# Nanobody design against an AraC family protein

The target is an AraC family ligand binding domain-containing protein from *Oenococcus oeni*.

Target sequence: VLDWNLNFFGGHTQKVDDTWIVPLNKHQAFELIFVVNGQEIVNFEHDSYLLNSGDFVLIPPGFIHTVSALKNLTYFCFHFDIDDPSFVVGLIQNSPIYFPKDSSVNQEITPIIEDMNKMISSKVYSFEDKMNLQIYLSKMLLKFNSLINKQPTVIGSSQSKYAKTISEMIKNEFNDHGLYFATRFLNGPDNQKIQV

Starting nanobody, numbered sequentially along its chain: QVQLVESGGGLVQAGDSLRLACAASGITGSIIMMGWFRQAPGKEREYIARIYWNIGVTYYADSVKGRYTISRDNAKNTAYLQMNSLKPEDTANYYCAAMSFDSSGSANKLYTYWGQGTQVTVSS

This is the structural model for those sequences.
Amino acid sequence: VLDWNLNFFGGHTQKVDDTWIVPLNKHQAFELIFVVNGQEIVNFEHDSYLLNSGDFVLIPPGFIHTVSALKNLTYFCFHFDIDDPSFVVGLIQNSPIYFPKDSSVNQEITPIIEDMNKMISSKVYSFEDKMNLQIYLSKMLLKFNSLINKQPTVIGSSQSKYAKTISEMIKNEFNDHGLYFATRFLNGPDNQKIQV
Amino acid sequence: QVQLVESGGGLVQAGDSLRLACAASGITGSIIMMGWFRQAPGKEREYIARIYWNIGVTYYADSVKGRYTISRDNAKNTAYLQMNSLKPEDTANYYCAAMSFDSSGSANKLYTYWGQGTQVTVSS
Repeated sequence: VLDWNLNFFGGHTQKVDDTWIVPLNKHQAFELIFVVNGQEIVNFEHDSYLLNSGDFVLIPPGFIHTVSALKNLTYFCFHFDIDDPSFVVGLIQNSPIYFPKDSSVNQEITPIIEDMNKMISSKVYSFEDKMNLQIYLSKMLLKFNSLINKQPTVIGSSQSKYAKTISEMIKNEFNDHGLYFATRFLNGPDNQKIQV
Repeated sequence: QVQLVESGGGLVQAGDSLRLACAASGITGSIIMMGWFRQAPGKEREYIARIYWNIGVTYYADSVKGRYTISRDNAKNTAYLQMNSLKPEDTANYYCAAMSFDSSGSANKLYTYWGQGTQVTVSS
């Protein structure tokens, strides 16, 4: 039978200053982070990505990451999951995490991301709003699938590490669920410090 | 046991330069970033500069931009802060901080460590 779920867990656009740091973030959902303006750095244990305006990352479920603003930053992000292990594993094996503005994948996906950002700006959402977001999310995933199947598989230390991590996450999802973590700031009168 | 040890502070005159070092020992996970903060007497702690360990990207507070340079030596787990054109208002206790991933394999925690501080005094 055709039996699968596609879930959208919300999204937002936020403006933050250069002292903004989220020191711990792990969750069982994909996260897409798109930089509207400014700069953001996304850090994993061994890899880091500097995002400029128009860049985005797609963070796989369970990847521990921390994000920071490096300039006054406006970003759009959203979370989703899909109950399709083959798609999830295939995405990790064939896709980078980072999509710079000048890449072909970015240019194909960004119009959909920008339309989703416009739709998520409301404070109150009708049934139609929710359905349209699901349609756009589905369009984005179809586009990713098409684009990823046409890219050569890259076997490198970074890609190999990500594939191993995703395989371990899939094995562990039956026994554990990730946690959403709120934004962390540097401690201080204007911002929270890096916590000890 | 993790330790961050600052060195290089002292008394200097306006216009002088100083170089601070922060040596990290006992860190068992990957360092994400190291940074410098300062605190003048009776004032709140102020962010100054940070460097992200994997790719060397740096960021500076406006108050020190153009005068201070942060750098790193990955092999020694050491961050440096080169301070040029020092002003009396730069007088403060300077603290190093480091953020690292847990190396235990759980991968669920980041740790932030702080040094004891090193005093910089700039006379006019």

All structures and binding effects here come from computation rather than measurement.

## CDR3 and its neighbours

Would you expect Thr112→Pro in the nanobody's CDR3 to improve, impair or maintain binding? It likely improves it. Thr112 rests against target Ile194, whereas proline keeps no steady contact. The pose shifts: binder Arg50 reaches target Ile21, binder Asn54 hydrogen-bonds to the backbone of target Phe44, and binder Met99 replaces Leu110 against target Thr66. Proline restricts the backbone, so it may help by shaping the loop. The swap is kept.

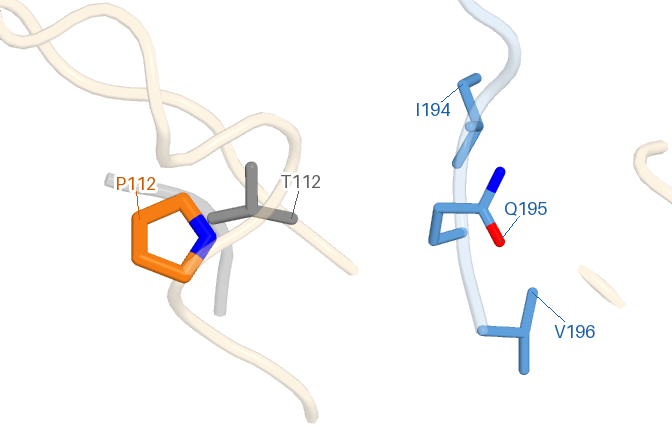
Thr112→Pro near target Ile194, Gln195 and Val196, with the old side chain gray, the new one orange and target residues blue. Here and below, any dashes link polar atoms that lie close in one sampled model; the discussion ignores those that don't recur across predictions.

Do Ser106→His and Tyr111→Lys, both in CDR3, weaken or strengthen predicted binding? They weaken it greatly. Ser106 only grazes target Leu24, while Tyr111 lies against target Ile194. The new design cannot be placed on the target with confidence, so its contacts are unknown. A charged lysine may suit that nonpolar neighbour poorly, but either swap could be responsible, and both are dropped.

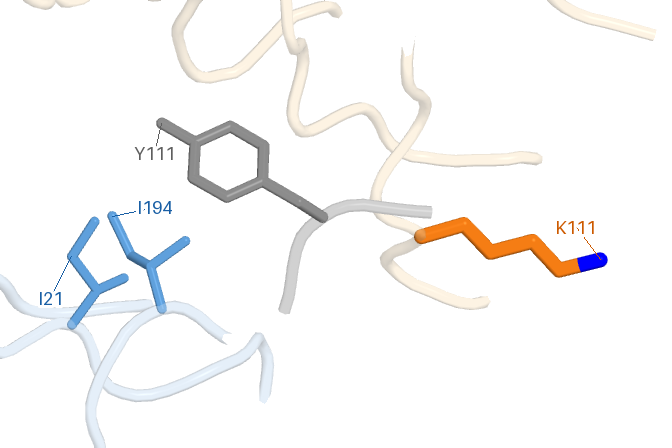
Tyr111→Lys, laid onto the earlier pose, near target Ile21 and Ile194.

## The target's strands and adjoining loops

Do Tyr52→Phe in CDR2 and Ser100→Gly in CDR3 raise, lower or preserve modelled binding? They lower it. Phenylalanine keeps tyrosine's contacts with target Ile41, Asn43, Ser68 and Leu70, but lacks the hydroxyl that hydrogen-bonds to Ser68. Glycine, like serine, just brushes target Leu24. The missing bond is a plausible cost, as is a more flexible CDR3. Neither swap stays.

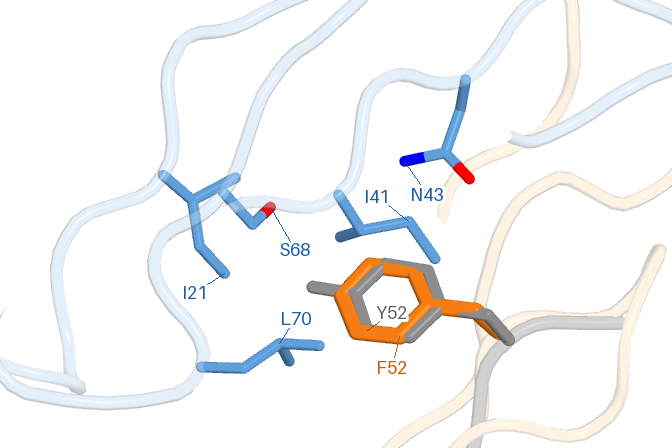
Tyr52→Phe among target Ile41, Asn43, Ser68 and Leu70.

Do Ser30→Phe, Thr58→Ile and Asp102→Ser, one in each CDR, push predicted affinity up or down? Far down. Phe30 retains serine's contact with target Glu45 and adds His46. Ile58 loses a faint contact with target Leu70, and position 102 still skims target Leu24 and Ile64. Meanwhile, binder Asn54 loses its hold on target His46 and the Phe44 backbone. The bulky ring may crowd this loop, though its effect is not isolated. All three swaps are discarded.

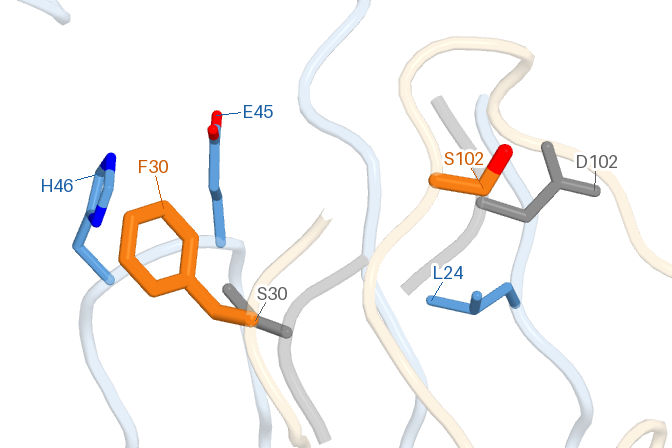
Ser30→Phe and Asp102→Ser near target Leu24, Glu45 and His46.

Are Tyr52→Leu and Asn54→Gln in CDR2, with Phe101→Met in CDR3, likely to improve, impair or maintain binding? They likely impair it severely. No reliable pose emerges. In the best design so far, Tyr52 and Asn54 hydrogen-bond to target Ser68, Ser48 and the Phe44 backbone, while Phe101 sits against target Glu45 and Ile64. Removing two rings and lengthening an amide may disturb too much of this fit at once. The swaps are dropped.

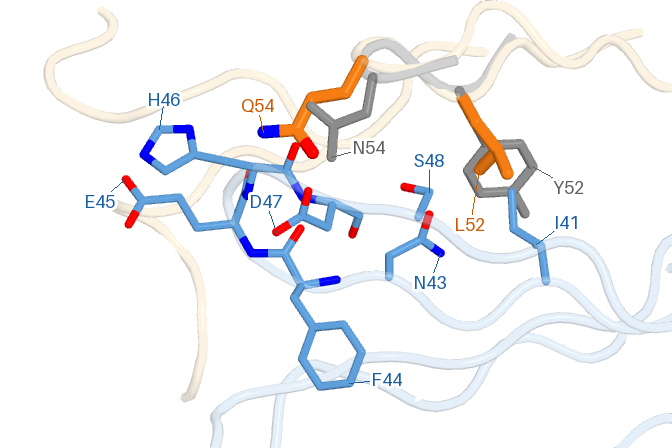
Asn54→Gln and Tyr52→Leu, laid onto the earlier pose, near target Ile41, Asn43, Phe44 and Ser48.

Do Arg50→Lys and Tyr52→Phe in CDR2, with Ala107→Gly in CDR3, weaken or strengthen computed binding? They weaken it. Arg50 hydrogen-bonds to the backbones of target Asp18 and Ala69 and touches Ile21. Lysine keeps the charge but makes only glancing contacts, perhaps because it lacks arginine's reach and branched set of hydrogen-bond donors. Phe52 again forfeits the bond to target Ser68, and Gly107 loses a backbone bond to target Leu24. None is retained.

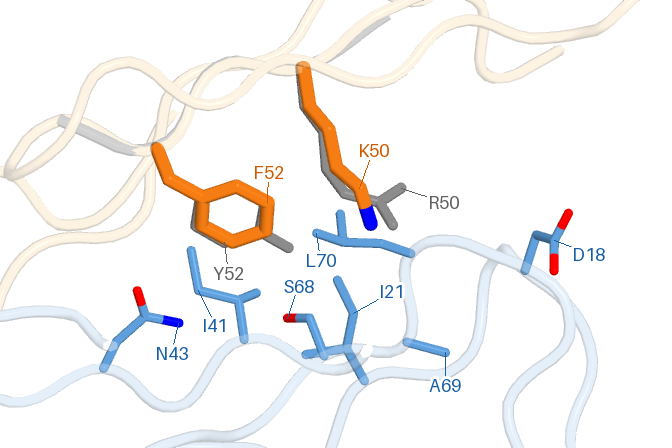
Tyr52→Phe and Arg50→Lys near target Asp18, Ser68 and Ala69, with the old binder laid onto the new pose.

## CDR3 along the target's Ile21–Leu24 loop

Do Ala107→Ser and Lys109→Glu in CDR3 raise, lower or preserve predicted binding? They raise it. Ser107 gives up alanine's backbone hydrogen bond to target Leu24 and only brushes Pro23 and Leu24. Glu109 loses lysine's slight contact with target Pro23. The contacts do not explain the gain, but that backbone bond appears dispensable. Both swaps carry forward.

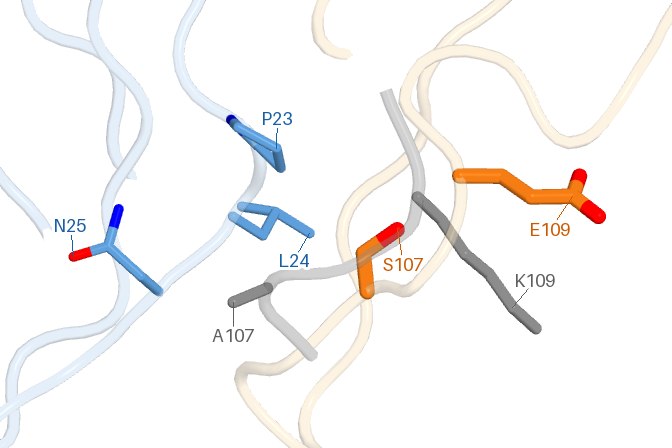
Ala107→Ser and Lys109→Glu beside target Pro23, Leu24 and Asn25.

Which way do Met33→Ala in CDR1 and Met99→Arg in CDR3 push modelled affinity? Down. The short alanine loses methionine's contact with target Ile21. Arg99 hydrogen-bonds to target Thr66, which Met99 simply leans on. Elsewhere, binder Phe101 gains target Phe44, but binder Asn54 loses the Phe44 backbone bond and its contact with target Asp47. These losses may outweigh the gains, and the pair is set aside.

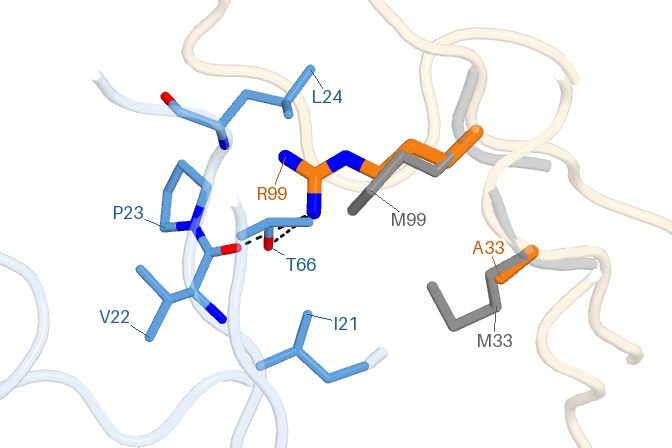
Met99→Arg and Met33→Ala near target Ile21 and Thr66.

Would you estimate that Met99→Arg, Ser100→Leu and Tyr111→Phe in CDR3 improve, impair or maintain binding? They likely improve it. This time position 99 leaves target Thr66 to lie against Ile21, an arrangement arginine's long carbon chain can support. Leu100 remains marginal at target Leu24, and Phe111 loses tyrosine's light contact with target Ile21.

The pose shifts, bringing binder Val57, Tyr59 and Phe101 against target Ile41, Leu70 and Leu24, respectively. Binder Met33 and Arg50 leave target Ile21, and binder Tyr52 leaves target Asn43. The new nonpolar packing may explain the gain. Arg99 appears in both this design and the previous one, so its value seems to depend on its company. All three swaps are kept.

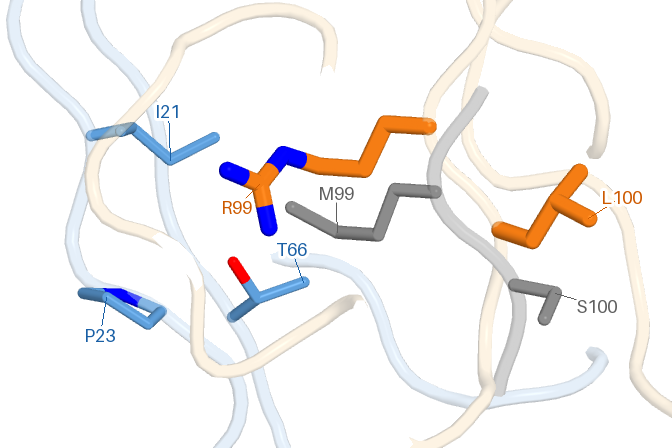
Met99→Arg and Ser100→Leu near target Ile21, Pro23 and Thr66.

## Around the target's Phe44 and Ser48

Does Phe101→Leu in CDR3 weaken or strengthen predicted binding? It weakens it sharply. Phenylalanine spans target Leu24, Phe44, Glu45 and Ile64, whereas leucine reaches only Leu24 and Glu45. Binder Ser30 also trades packing against target Glu45 for a bond to its backbone. This lone swap suggests that being hydrophobic is not enough here: the patch seems to need the broad ring. Phe101 stays.

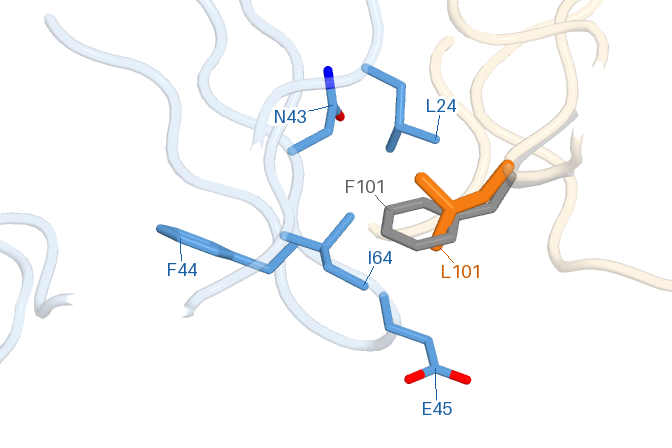
Phe101→Leu among target Leu24, Phe44, Glu45 and Ile64.

Do Asn54→Ile and Ile55→Leu in CDR2 raise, lower or preserve computed binding? They roughly preserve it. Ile54 loses the hydrogen bonds to target Ser48 and the Phe44 and Glu45 backbones, but nestles against His46, Asp47 and Ser48. Leu55 adds target Leu50 to its contacts with Ser48 and Tyr49, and binder Val57 gains target Leu70. Extra packing may offset the lost bonds. The best design so far is unchanged.

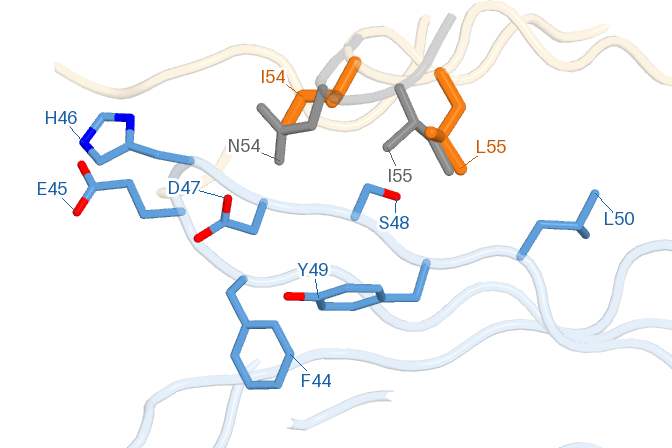
Asn54→Ile and Ile55→Leu along target Phe44 to Leu50.

## Between the target's Asp18 and Leu70

Does Tyr59→Arg in CDR2 move predicted affinity up or down? Down. Tyrosine hydrogen-bonds to target Asp18 and fits against Asp18, Leu70 and Lys71. Arginine forms a salt bridge with Asp18 and a bond to the Leu70 backbone, but loses Lys71. A positive charge may sit poorly near that lysine, and a flexible chain may pack less well than a ring. Tyr59 remains.

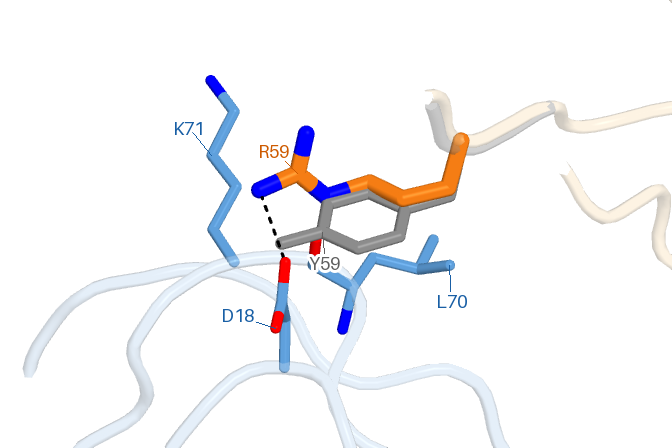
Tyr59→Arg near target Asp18, Leu70 and Lys71, with the old binder laid onto the new pose.

Should we expect Tyr52→Trp, Ile55→Phe and Tyr59→Phe in CDR2 to improve, impair or maintain binding? They likely impair it greatly. Trp52 touches target Ser68 without hydrogen-bonding to it, and Phe59 loses both the bond to target Asp18 and contact with Lys71. Phe55 spreads onto target Ile41 and Leu50. The pose shifts, and binder Ser30 and Ile32 lose their packing against the target. Added bulk apparently fails to replace the two hydroxyls, though the swaps cannot be judged separately. All are dropped.

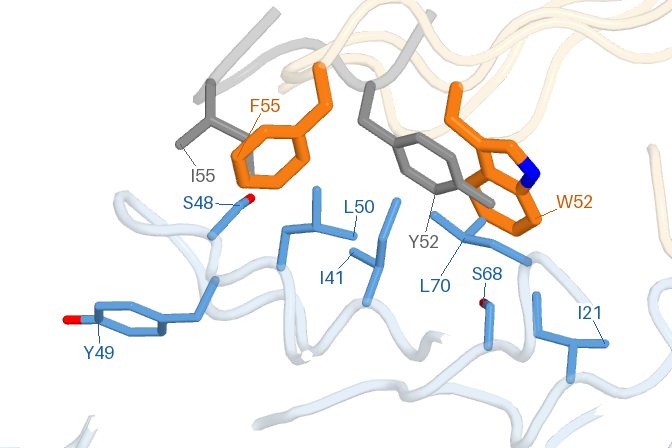
Tyr52→Trp and Ile55→Phe near target Ile41, Ser48, Leu50, Ser68 and Leu70.

Do Arg50→His and Tyr52→Phe in CDR2, with Ser107→Lys in CDR3, weaken or strengthen modelled binding? They weaken it greatly. The shorter His50 has no lasting contact, losing the backbone bonds to target Asp18 and Ala69. Phe52 loses the bond to target Ser68 and contact with Leu70, while Lys107 merely skims target Ile21 and Pro23. Binder Arg99 also leaves target Ile21. The missing CDR2 bonds are a plausible cause, and none of the swaps is kept.

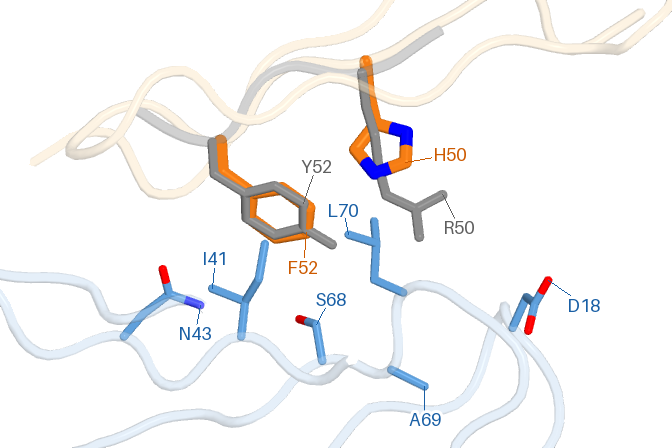
Tyr52→Phe and Arg50→His near target Asp18, Ser68, Ala69 and Leu70.

## The target's Asp47 and Pro23 loops

Do Asn54→Thr in CDR2 and Ser107→Tyr in CDR3 raise, lower or preserve predicted binding? They leave it about the same. Thr54 loses asparagine's hydrogen bonds and touches only target Asp47. Where serine grazes target Pro23, Tyr107 lies against Val22, Pro23 and Asn187. Binder Asn108 gains a backbone bond to target Ile21, while binder Gly105 loses one to target Leu24. Gains and losses may cancel, and the best design so far stands.

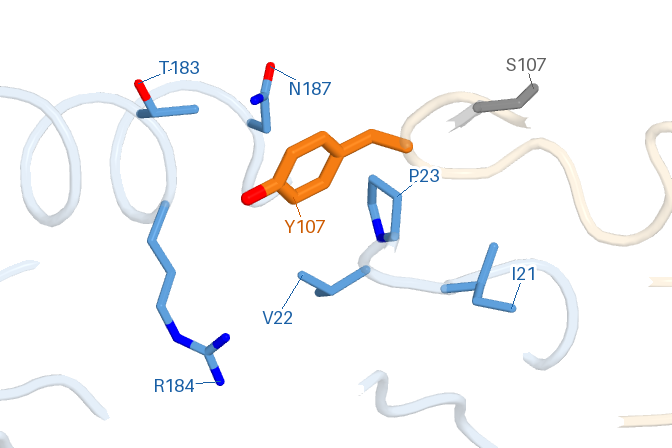
Ser107→Tyr near target Val22, Pro23 and Asn187, with the old binder laid onto the new pose.

## What this target wants from a binder

The best design overall carries Met99→Arg, Ser100→Leu, Ala107→Ser, Lys109→Glu, Tyr111→Phe and Thr112→Pro, all in CDR3. It is predicted to bind far better than the starting nanobody, with a confidently modelled interface.

Final sequence: QVQLVESGGGLVQAGDSLRLACAASGITGSIIMMGWFRQAPGKEREYIARIYWNIGVTYYADSVKGRYTISRDNAKNTAYLQMNSLKPEDTANYYCAARLFDSSGSSNELFPYWGQGTQVTVSS

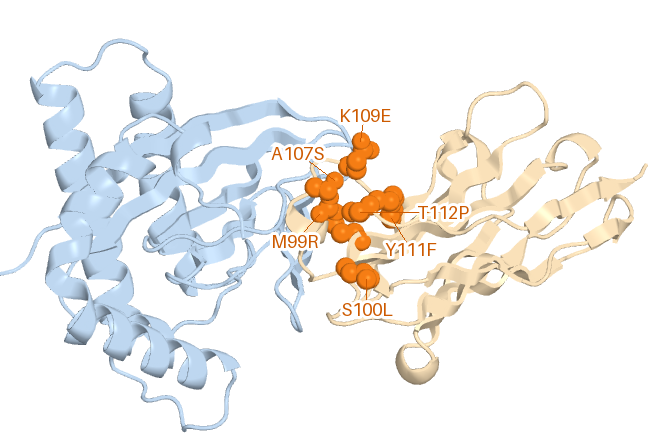
The final complex, with the target pale blue, the binder pale orange and side chains that differ from the start as orange spheres.

The predictions favor a broad aromatic ring at binder position 101, covering target Leu24, Phe44 and Ile64, and tyrosine at 59, packing against target Leu70 and Lys71 while bonding to Asp18. Single swaps support both choices. They also favor Tyr52, whose hydroxyl meets target Ser68, and Arg50, which reaches the backbones of target Asp18 and Ala69. Every design replacing either fares worse, though always with other swaps present.

Binder positions 54, 55 and 107 look more tolerant, at least when compensating contacts are available. In CDR3, the predictions favor proline at 112 and the retained combinations, which seem to act largely indirectly, since most of those residues make little contact.

The changes to avoid, on these predictions, are shrinking the ring at 101, stripping hydrogen-bonding groups from 50, 52 or 59, and possibly adding bulk at 30. A new salt bridge or a larger side chain is no guarantee of better predicted binding when it costs an existing fit.